Q: The target is maleylpyruvate isomerase from Actinomycetes.

Target sequence: MSQPTRAALEWVRDDYEDLVRDADPRHLEAPSHGTRWTNRELLFHMWFGQRIARVMVPVMGGFSRLPAAVSHRYATALTWATAPYEWVNYAGSVAGARFAGLERARRWMARDTDWLLRWGEGASDADLGRGMSVPAGWDPYFQPWMSRAELLTWAPEHYRHHRRQLTLDRP

Starting antibody Fv, numbered sequentially along each chain: VH: EVQLVQSGAEVKKPGASVKVSCKASGFTNKSGKYHWVRQRPGQGLEWIGWIRGGDGSTMFDPKFQGKARITVDASISTAYLELSRLRSDDTAVYYCSRKSLLYWGQGTLVTVSS VL: AVVMTQTPLSLPVTLGQPASISCKSSQSLLSPVGEEVLNWFQQRPGQSPKRLIYLLDILSSGVPDRFSGSGSGTDFTLKISRVEAEDLGVYYCWQDLNKRITFGQGTKLEIK

Here is the predicted structure of the unmutated complex.
């Protein structure tokens, strides 16, 4: 994978470590800016983006070996499920933050990001070029077709987008 | 309410050492970073270094490497800055800070004069 | 080491008028994820520093919206749209891109 992408993933891992370790419990329950989540729930969601990237690497590998129409039909079907997906995404982050907690999310972020780093370093240009159609409406940074290389750049961008929505220093 | 309370002012002679304490209260996370920053009279801010409470790892500005020692006692949520071989130009207010320099102690004046 | 250079070092102002402070870094403050890791402090006489702005343009809690930050790469600006008497003090830019912190020299804001 490219050096800028590797540096971004390493930065994300280190930044999340500090965010969680230095969080003031009173600020965790404050609303985030521009989302329906508290800071606690948003921090959990920030990890979940990395898990999605990790899961999608083998999924893209599988779909890229099939005719393009297969992933197109799959992405189209998932687009029809956008409203249920948005509810699951919201409720999953609320539940995950409440029951799994941020200490687990911190450890999972490190593990999932390290997995992406190791996989990306070992991947050939051909492996990185594999991709599939995705439901672009599910995330503002998705495109209708994404390669694994673009997925690896998406994960830090998803993190950065939500990082600016945190209000951890506000009452 | 979070607070950082530092030890009182110190007067030292050149060549001596000083140890400044910074007690944190109201923070639930004992593993966070303590930063030390100094401000000499009429001058700007100088970052000294940090210590992470959870594992004791440190980082220093090269200017203070070998002169400053930073330690932490996580059981009482207290960080320490020790300066050795004091010189008159070490006269300054020394601050501790946490949460990426969001919370600050009240400062400790260390005066070094013969 | 990243060197932070502020101009001016002393800025006399008239109450109610705008003020602008420049900060230049010796290297880009763009993080690997595309954030400008540039922060601003205010230090009033006899007080500890107070964080005004972090990540280029995000106001810290309790900071009035007459303060704003902008810039990119190596050139950054703190603006006060209308200076009030409580704004007296010294303003510092600073960066923490690689877990090491460096400060600008400070800009003393003085009311004429």
């Amino acid at each position: 994978m490219s050096q800028p992408t590797r540096a971004a993933l390493e930065w994300v891992r280190d930044d999340y470590e500090d965010l969680v370790r230095d969080a003031d419990p009173r600020h965790l329950e404050a609303p985030s800016h521009g989302t329906r989540w508290t800071n606690r729930e948003l921090l959990f969601h920030m990890w979940f983006g990395q898990r999605i990237a990790r899961v999608m690497v083998p999924v893209m590998g599988g779909f890229s070996r099939l005719p393009a129409a297969v992933s197109h039909r799959y992405a189209t079907a998932l687009t029809w499920a956008t409203a249920p997906y948005e509810w699951v995404n919201y409720a999953g982050s609320v539940a995950g933050a409440r029951f799994a907690g941020l200490e687990r999310a911190r450890r999972w972020m490190a593990r999932d990001t390290d997995w992406l780093l190791r996989w990306g370093e070992g991947a050939s240009d051909a492996d990185l070029g594999r991709g599939m159609s995705v439901p672009a409406g599910w995330d503002p940074y998705f495109q209708p077709w994404m390669s694994r290389a673009e997925l690896l750049t998406w994960a830090p961008e998803h993190y950065r987008h939500h990082r600016r929505q945190l209000t951890l220093d506000r009452p | 309410e979070v607070q950082l309370v530092q030890s009182g002012a110190e007067v030292k002679k050149p060549g001596a050492s000083v140890k400044v304490s910074c007690k944190a209260s109201g923070f639930t996370n004992k593993s966070g970073k303590y930063h030390w920053v100094r401000q000499r009279p009429g001058q700007g801010l100088e970052w000294i270094g940090w210590i992470r409470g959870g594992d004791g790892s440190t980082m220093f500005d090269p200017k203070f490497q070998g002169k400053a020692r930073i330690t932490v006692d996580a059981s009482i949520s207290t960080a320490y800055l020790e300066l050795s071989r004091l010189r008159s130009d070490d006269t300054a207010v020394y601050y501790c800070s946490r949460k990426s320099l969001l919370y600050w102690g009240q400062g400790t004046l260390v005066t070094v004069s013969s | 080491a990243v060197v932070m250079t502020q101009t001016p070092l002393s800025l006399p102002v008239t109450l109610g008028q705008p003020a602008s402070i420049s900060c230049k870094s010796s290297q880009s403050l763009l993080s690997p994820v595309g954030e400008e890791v540039l922060n601003w402090f205010q230090q009033r006489p006899g007080q500890s520093p107070k964080r005004l702005i972090y990540l280029l343009d995000i106001l810290s809690s309790g900071v009035p919206d007459r303060f704003s930050g902008s810039g990119s790469g190596t050139d950054f600006t703190l603006k006060i749209s209308r200076v009030e008497a409580e704004d007296l003090g010294v303003y510092y830019c600073w960066q923490d891109l690689n877990k090491r912190i460096t400060f600008g020299q400070g800009t003393k804001l003085e009311i004429k």

A: All structures and shifts in binding described here are computed, and no measurement has confirmed them.

Q: What happens with VH p.Ser31Thr + VL p.Ser31Gly?

A: The pair is predicted to be harmless, with no gain, so the parent sequence stays. VH Thr31 retains a hydroxyl and, like serine, hydrogen-bonds to and rests against target Arg21. VL Gly31 gives up serine's contact with target Trp11. VL Glu35 now lies against that tryptophan but loses its salt bridge to target Arg160.

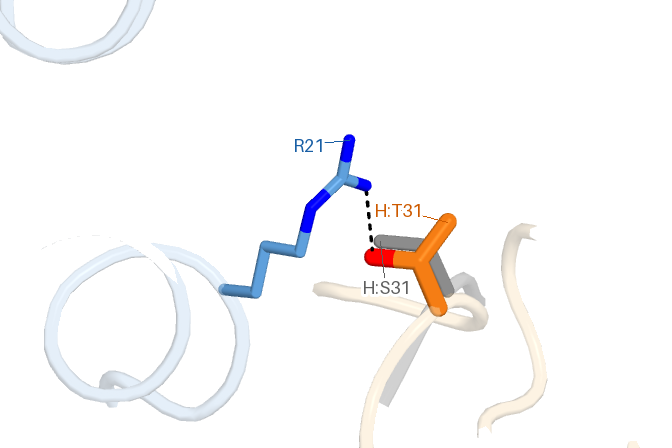
VH p.Ser31Thr beside target Arg21, with the old side chain gray, the new one orange and target residues blue, as in every close-up. Here and below, any dashes link polar atoms that lie close in one sampled model; some don't hold up in repeat predictions, and the text doesn't count them.

Q: And VH p.Ser31Asn alone?

A: This change is predicted to be harmful and is dropped. Asparagine could in principle replace serine's hydrogen bond to target Arg21, but the variant has no reliable modelled placement, so the cause is unclear.

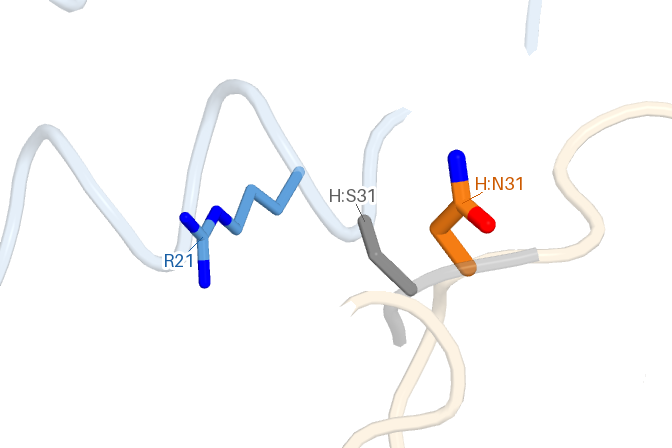
VH p.Ser31Asn with target Arg21.

Q: What about VL p.Ser61Asn, in CDR-L2?

A: It is predicted to be harmless but no better, leaving the parent sequence as it is. Serine makes two hydrogen bonds with target Asp169 and leans on target Arg170. Asparagine keeps the bond made through its own backbone and the Arg170 contact, loses the other bond and reaches target Pro171, apparently an even trade.

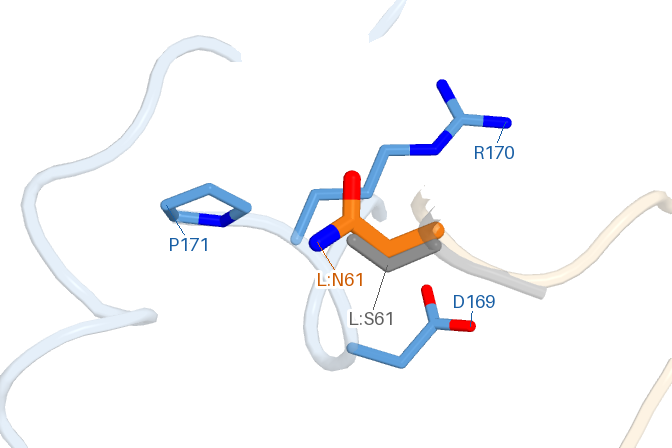
VL p.Ser61Asn with target Asp169, Arg170 and Pro171.

Q: How does VL p.Tyr54Lys + VL p.Leu97Phe fare?

A: The combination is predicted to be very harmful and is discarded. Framework residue VL Tyr54 lies against target Asp169 and hydrogen-bonds to it, while VL Leu97 only grazes target Trp11. Lysine might seem a natural partner for aspartate, but it sacrifices the ring, and phenylalanine adds bulk in CDR-L3. No dependable complex emerges, and either change could be responsible.

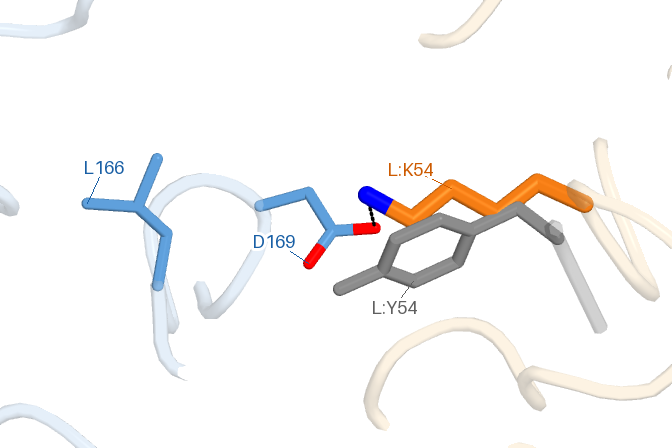
VL p.Tyr54Lys with target Leu166 and Asp169.

Q: What comes of VH p.Gly32Ala + VH p.Asp55Thr?

A: This variant is predicted to be helpful and becomes the parent sequence. VH Ala32, like glycine, just brushes target Arg21 and Asp22, and VH Thr55 lightly touches Arg21 where aspartate had no lasting contact.

More happens nearby. VH Asn29 and Ser31 gain hydrogen bonds to the backbone of target Ala23 and Arg21, respectively, and VH Arg52 gains a salt bridge to target Asp22. Packing is lost between VH Asn29 and target Arg21, and between VL Tyr54 and target Asp169. Alanine may steady its loop, and removing a negative charge may suit this acidic stretch of the target, but the two effects cannot be separated.

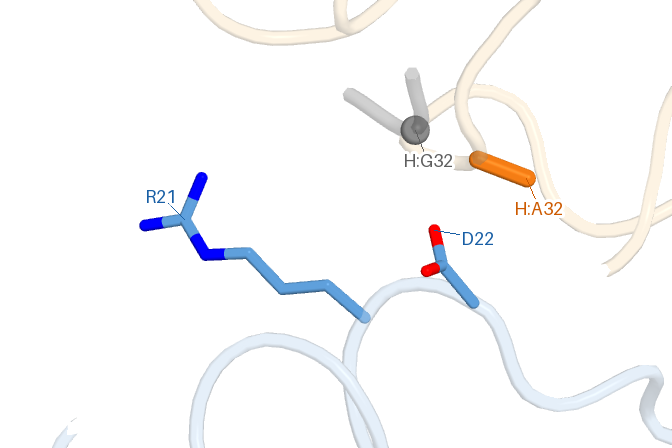
VH p.Gly32Ala with target Arg21 and Asp22.

Q: On that background, what does VL p.Pro32Ile + VL p.Ser61Pro do?

A: Together they are predicted to be highly harmful, and neither is kept. VL Pro32 sits against target Ala7, Ala8 and Trp11, and VL Ser61 against target Arg170. The variant has no trustworthy placement. Removing one proline and introducing another could reshape either loop.

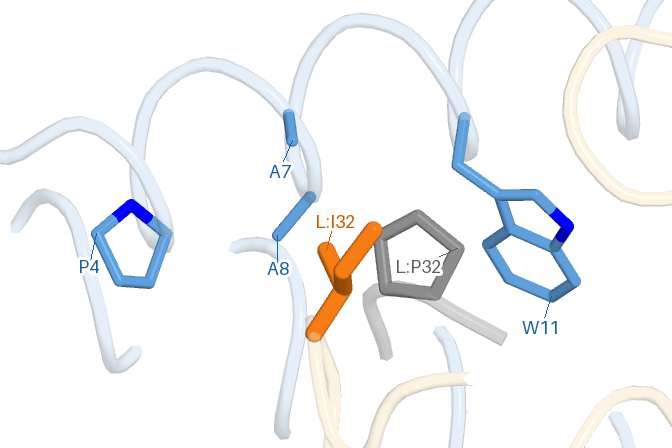
VL p.Pro32Ile with target Pro4, Ala7, Ala8 and Trp11.

Q: And VL p.Gly34Ser + VL p.Asp57Tyr?

A: The pair is predicted to be severely harmful, so the parent sequence stands. The backbone of VL Gly34 hydrogen-bonds to target Arg160, and VL Asp57 forms a salt bridge with target Arg164. Tyrosine removes that charge, and serine may restrict the loop's backbone, but without a credible complex neither can be singled out.

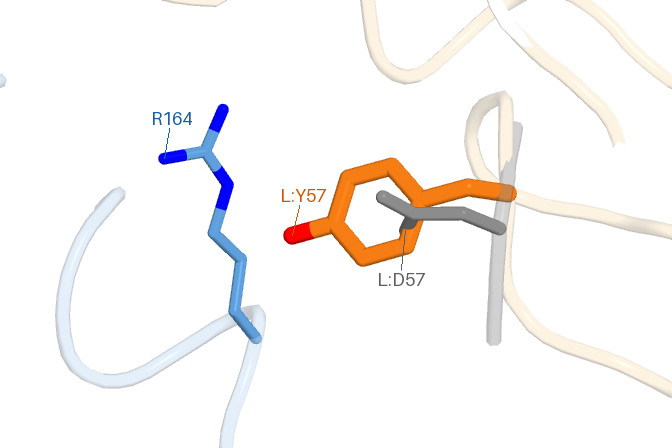
VL p.Asp57Tyr with target Arg164.

Q: What is the effect of VL p.Leu55Tyr?

A: It is predicted to be very harmful and is set aside. Leucine makes only glancing contact with target Arg163 and Arg164. Tyrosine presses against Arg163 and hydrogen-bonds to it, and VL Tyr54 regains its packing on target Asp169. These added contacts do not explain the loss.

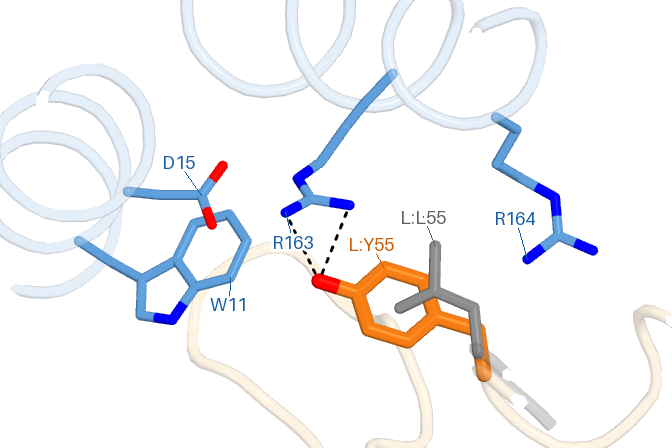
VL p.Leu55Tyr with target Trp11, Asp15, Arg163 and Arg164.

Q: How about VL p.Ile58Lys?

A: This change is predicted to be strongly harmful and is not retained. Isoleucine rests on target Arg164, whose side chain offers a nonpolar stem as well as a charged tip. The lysine variant cannot be placed with confidence, plausibly because it brings a positive charge to a cluster of target arginines.

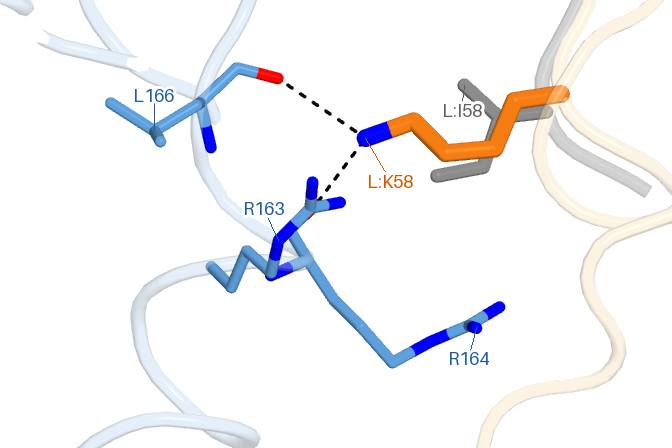
VL p.Ile58Lys with target Arg163, Arg164 and Leu166.

Q: What does VL p.Asp57Glu do?

A: Although it conserves the charge, it is predicted to be very harmful and is dropped. Aspartate pairs with target Arg164, whereas glutamate, one carbon longer, yields no reliable complex. This suggests that the site depends on the short side chain's geometry as well as any attraction between charges.

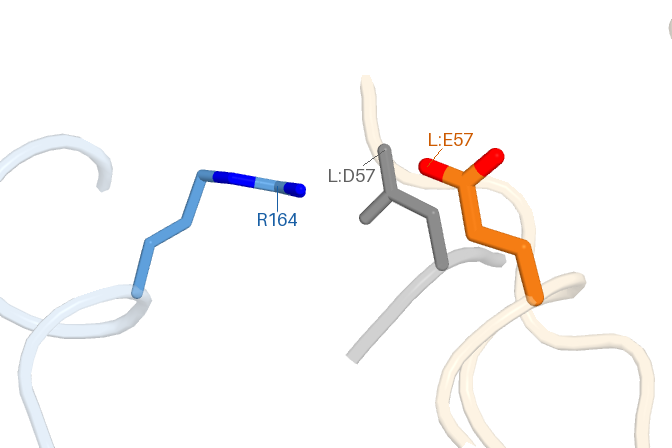
VL p.Asp57Glu with target Arg164.

Q: What happens with VH p.Ser31Pro + VL p.Leu55Phe?

A: Overall the pair is predicted to be harmless, without displacing the parent sequence. VH Pro31 loses serine's hydrogen bond to the backbone of target Arg21, and the bonds from VH Asn29 to target Ala23 and VH Arg52 to target Asp22 also go. VL Phe55 packs against target Trp11 and Arg163, going beyond leucine's light touch, and VH Lys99 gains contact with target Asp22 and Leu168.

Gains may offset losses. The contrast with VL Tyr55 hints that the hydroxyl is the difficulty, though phenylalanine is not seen alone.

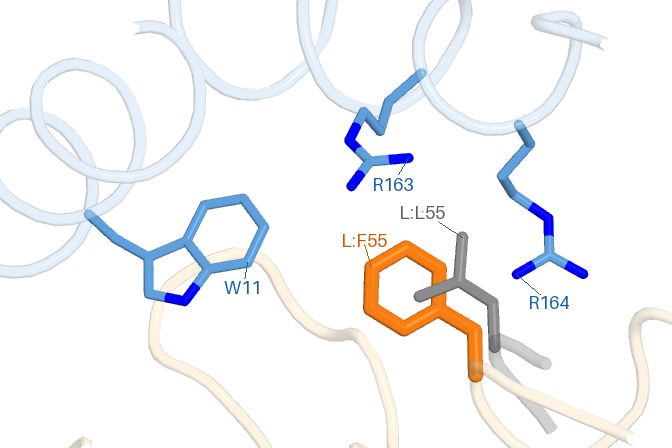
VL p.Leu55Phe with target Trp11, Arg163 and Arg164.

Q: And VL p.Ser31Phe?

A: It is predicted to be highly harmful and is discarded. Serine touches target Trp11, while phenylalanine also reaches target Ala8 and Arg160, and the antibody shifts. Despite some new packing, VH Asn29, Ser31 and Arg52 lose bonds to the target's Arg21 to Ala23 stretch. The ring probably needs more room than the original arrangement allows.

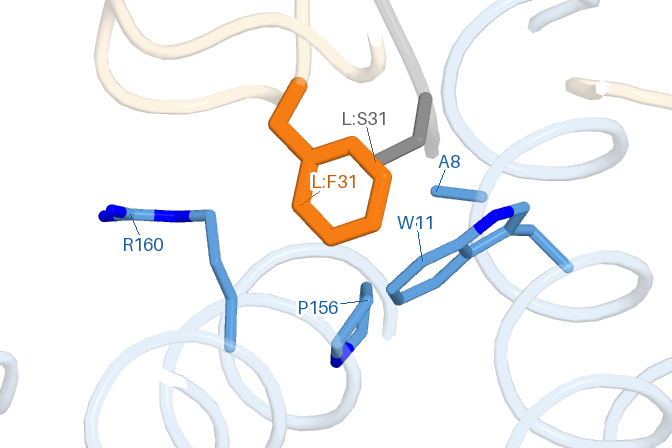
VL p.Ser31Phe with target Ala8, Trp11, Pro156 and Arg160, with the old binder superimposed on the new pose.

Q: What about VL p.Val37Leu?

A: This change is predicted to be helpful and joins the parent sequence. Valine, in CDR-L1, has no consistent contact with the target, whereas leucine reaches target Trp11. The extra carbon likely lets a nonpolar side chain cover more of the indole ring without disturbing its neighbours.

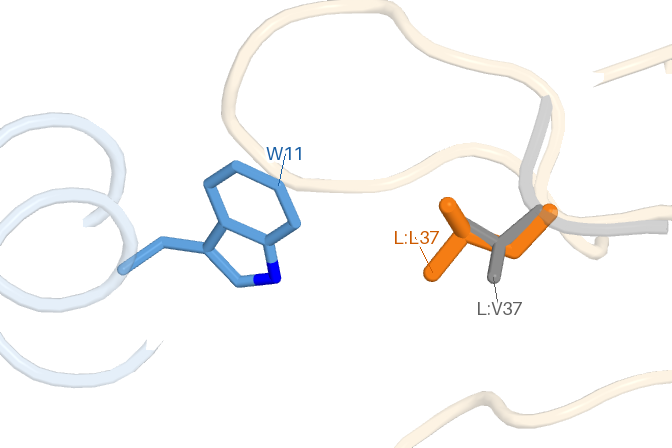
VL p.Val37Leu with target Trp11.

Q: How does VH p.Ala32Tyr + VL p.Glu35Asp compare?

A: The variant is predicted to be very harmful, and both changes are left behind. In the current parent sequence, VH Ala32 shares a backbone-to-backbone hydrogen bond with target Arg21. Tyrosine loses it and lies against target Asp22 and Asp24. VL Asp35 keeps glutamate's salt bridges to target Arg160 and Arg164 but no longer packs on Arg164.

VH Lys99 gains a salt bridge to target Asp24, while VH Lys33, Leu102 and Tyr103 lose contacts with target Asp22, Asp169 and His27, respectively. Crowding by tyrosine or aspartate's shorter reach could be the cause.

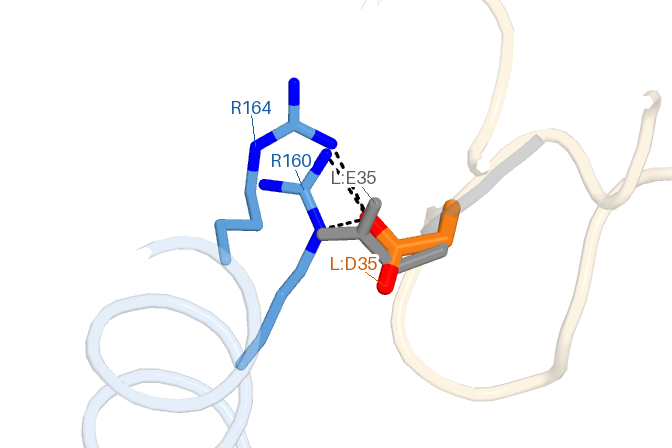
VL p.Glu35Asp with target Arg160 and Arg164.

Q: And VL p.Val33Phe + VL p.Ile58Lys?

A: This pair is predicted to be severely harmful and is not carried forward. VL Val33 nestles among target Ala8, Trp11 and Arg160, with a backbone hydrogen bond to the last, and VL Ile58 rests on target Arg164. No convincing complex forms. Since VL Lys58 is already very harmful alone in the predictions, little can be inferred about phenylalanine.

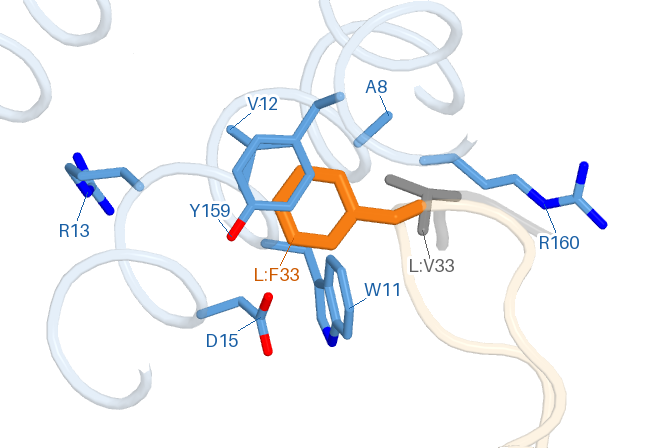
VL p.Val33Phe with target residues including Ala8, Trp11 and Arg160, with the variant superimposed on the earlier design's pose.

Q: What does VH p.Ser31Tyr do?

A: It is predicted to be harmless, and the parent sequence is unchanged. Serine now only skims target Arg21 and Asp22, while tyrosine lies against Arg21 for no net benefit. The position evidently has room for a ring, so size alone does not explain the asparagine result.

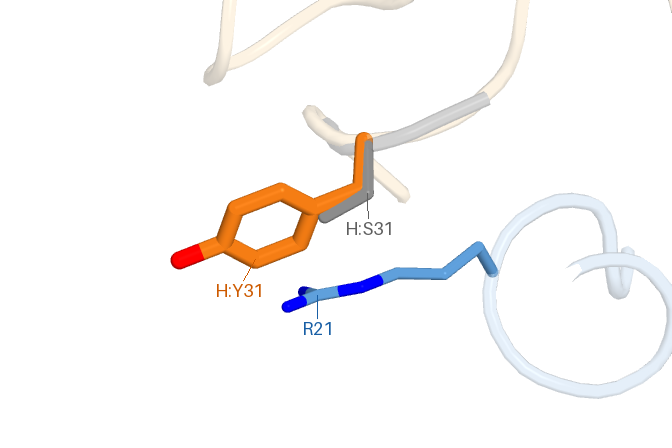
VH p.Ser31Tyr with target Arg21.

Q: What about VH p.Lys99Gln, in CDR-H3?

A: The change is predicted to be helpful and is adopted. Lysine hydrogen-bonds to the backbone of target Asp22 and rests on target Ala23 and Asp24, while glutamine hydrogen-bonds directly to Asp24. Lysine has no salt bridge here in the parent sequence, so a neutral amide may supply a polar contact at a lower cost in shedding water.

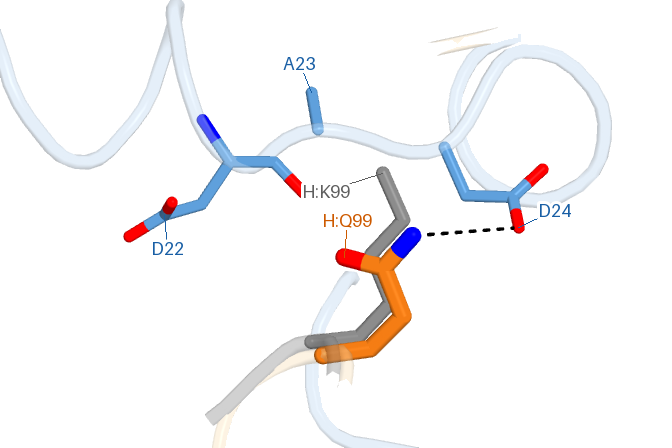
VH p.Lys99Gln with target Asp22, Ala23 and Asp24.

Q: Which design is best overall?

A: It carries VH p.Gly32Ala + VH p.Asp55Thr + VH p.Lys99Gln + VL p.Val37Leu. It is predicted to bind far better than the starting antibody, with a confidently modelled interface.

Final sequence: VH: EVQLVQSGAEVKKPGASVKVSCKASGFTNKSAKYHWVRQRPGQGLEWIGWIRGGTGSTMFDPKFQGKARITVDASISTAYLELSRLRSDDTAVYYCSRQSLLYWGQGTLVTVSS VL: AVVMTQTPLSLPVTLGQPASISCKSSQSLLSPVGEELLNWFQQRPGQSPKRLIYLLDILSSGVPDRFSGSGSGTDFTLKISRVEAEDLGVYYCWQDLNKRITFGQGTKLEIK

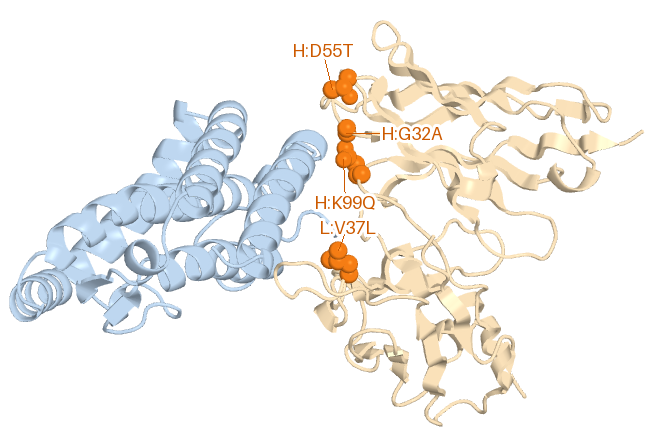
The whole final complex, with the target pale blue, the binder pale orange and side chains that differ from the start as orange spheres.

Q: What does this target want from a binder?

A: The predictions favor modest nonpolar side chains around target Trp11, with VL Pro32 and Val33 in place, leucine at VL position 37 and a small residue at VL position 31. At target Arg160 and Arg164, they favor acids of the existing lengths, VL Glu35 and Asp57, supported by nonpolar VL Ile58 and the backbone of VL Gly34. VL Tyr54 and Ser61 cover target Asp169 and Arg170.

Along target Asp18 to His27, they favor salt bridges from VH Lys33, VH Arg52 and VL Lys99, hydrogen bonds from VH Asn29 and Tyr103, neutral glutamine at VH position 99, and VH Ala32 together with Thr55. VH position 31 accepts several side chains, though not asparagine.

They disfavor lysine at VL position 58, a longer acid at VL position 57, phenylalanine at VL position 31 and tyrosine at VL position 55. Extra contacts alone are a poor guide, especially when they move the antibody and break bonds elsewhere.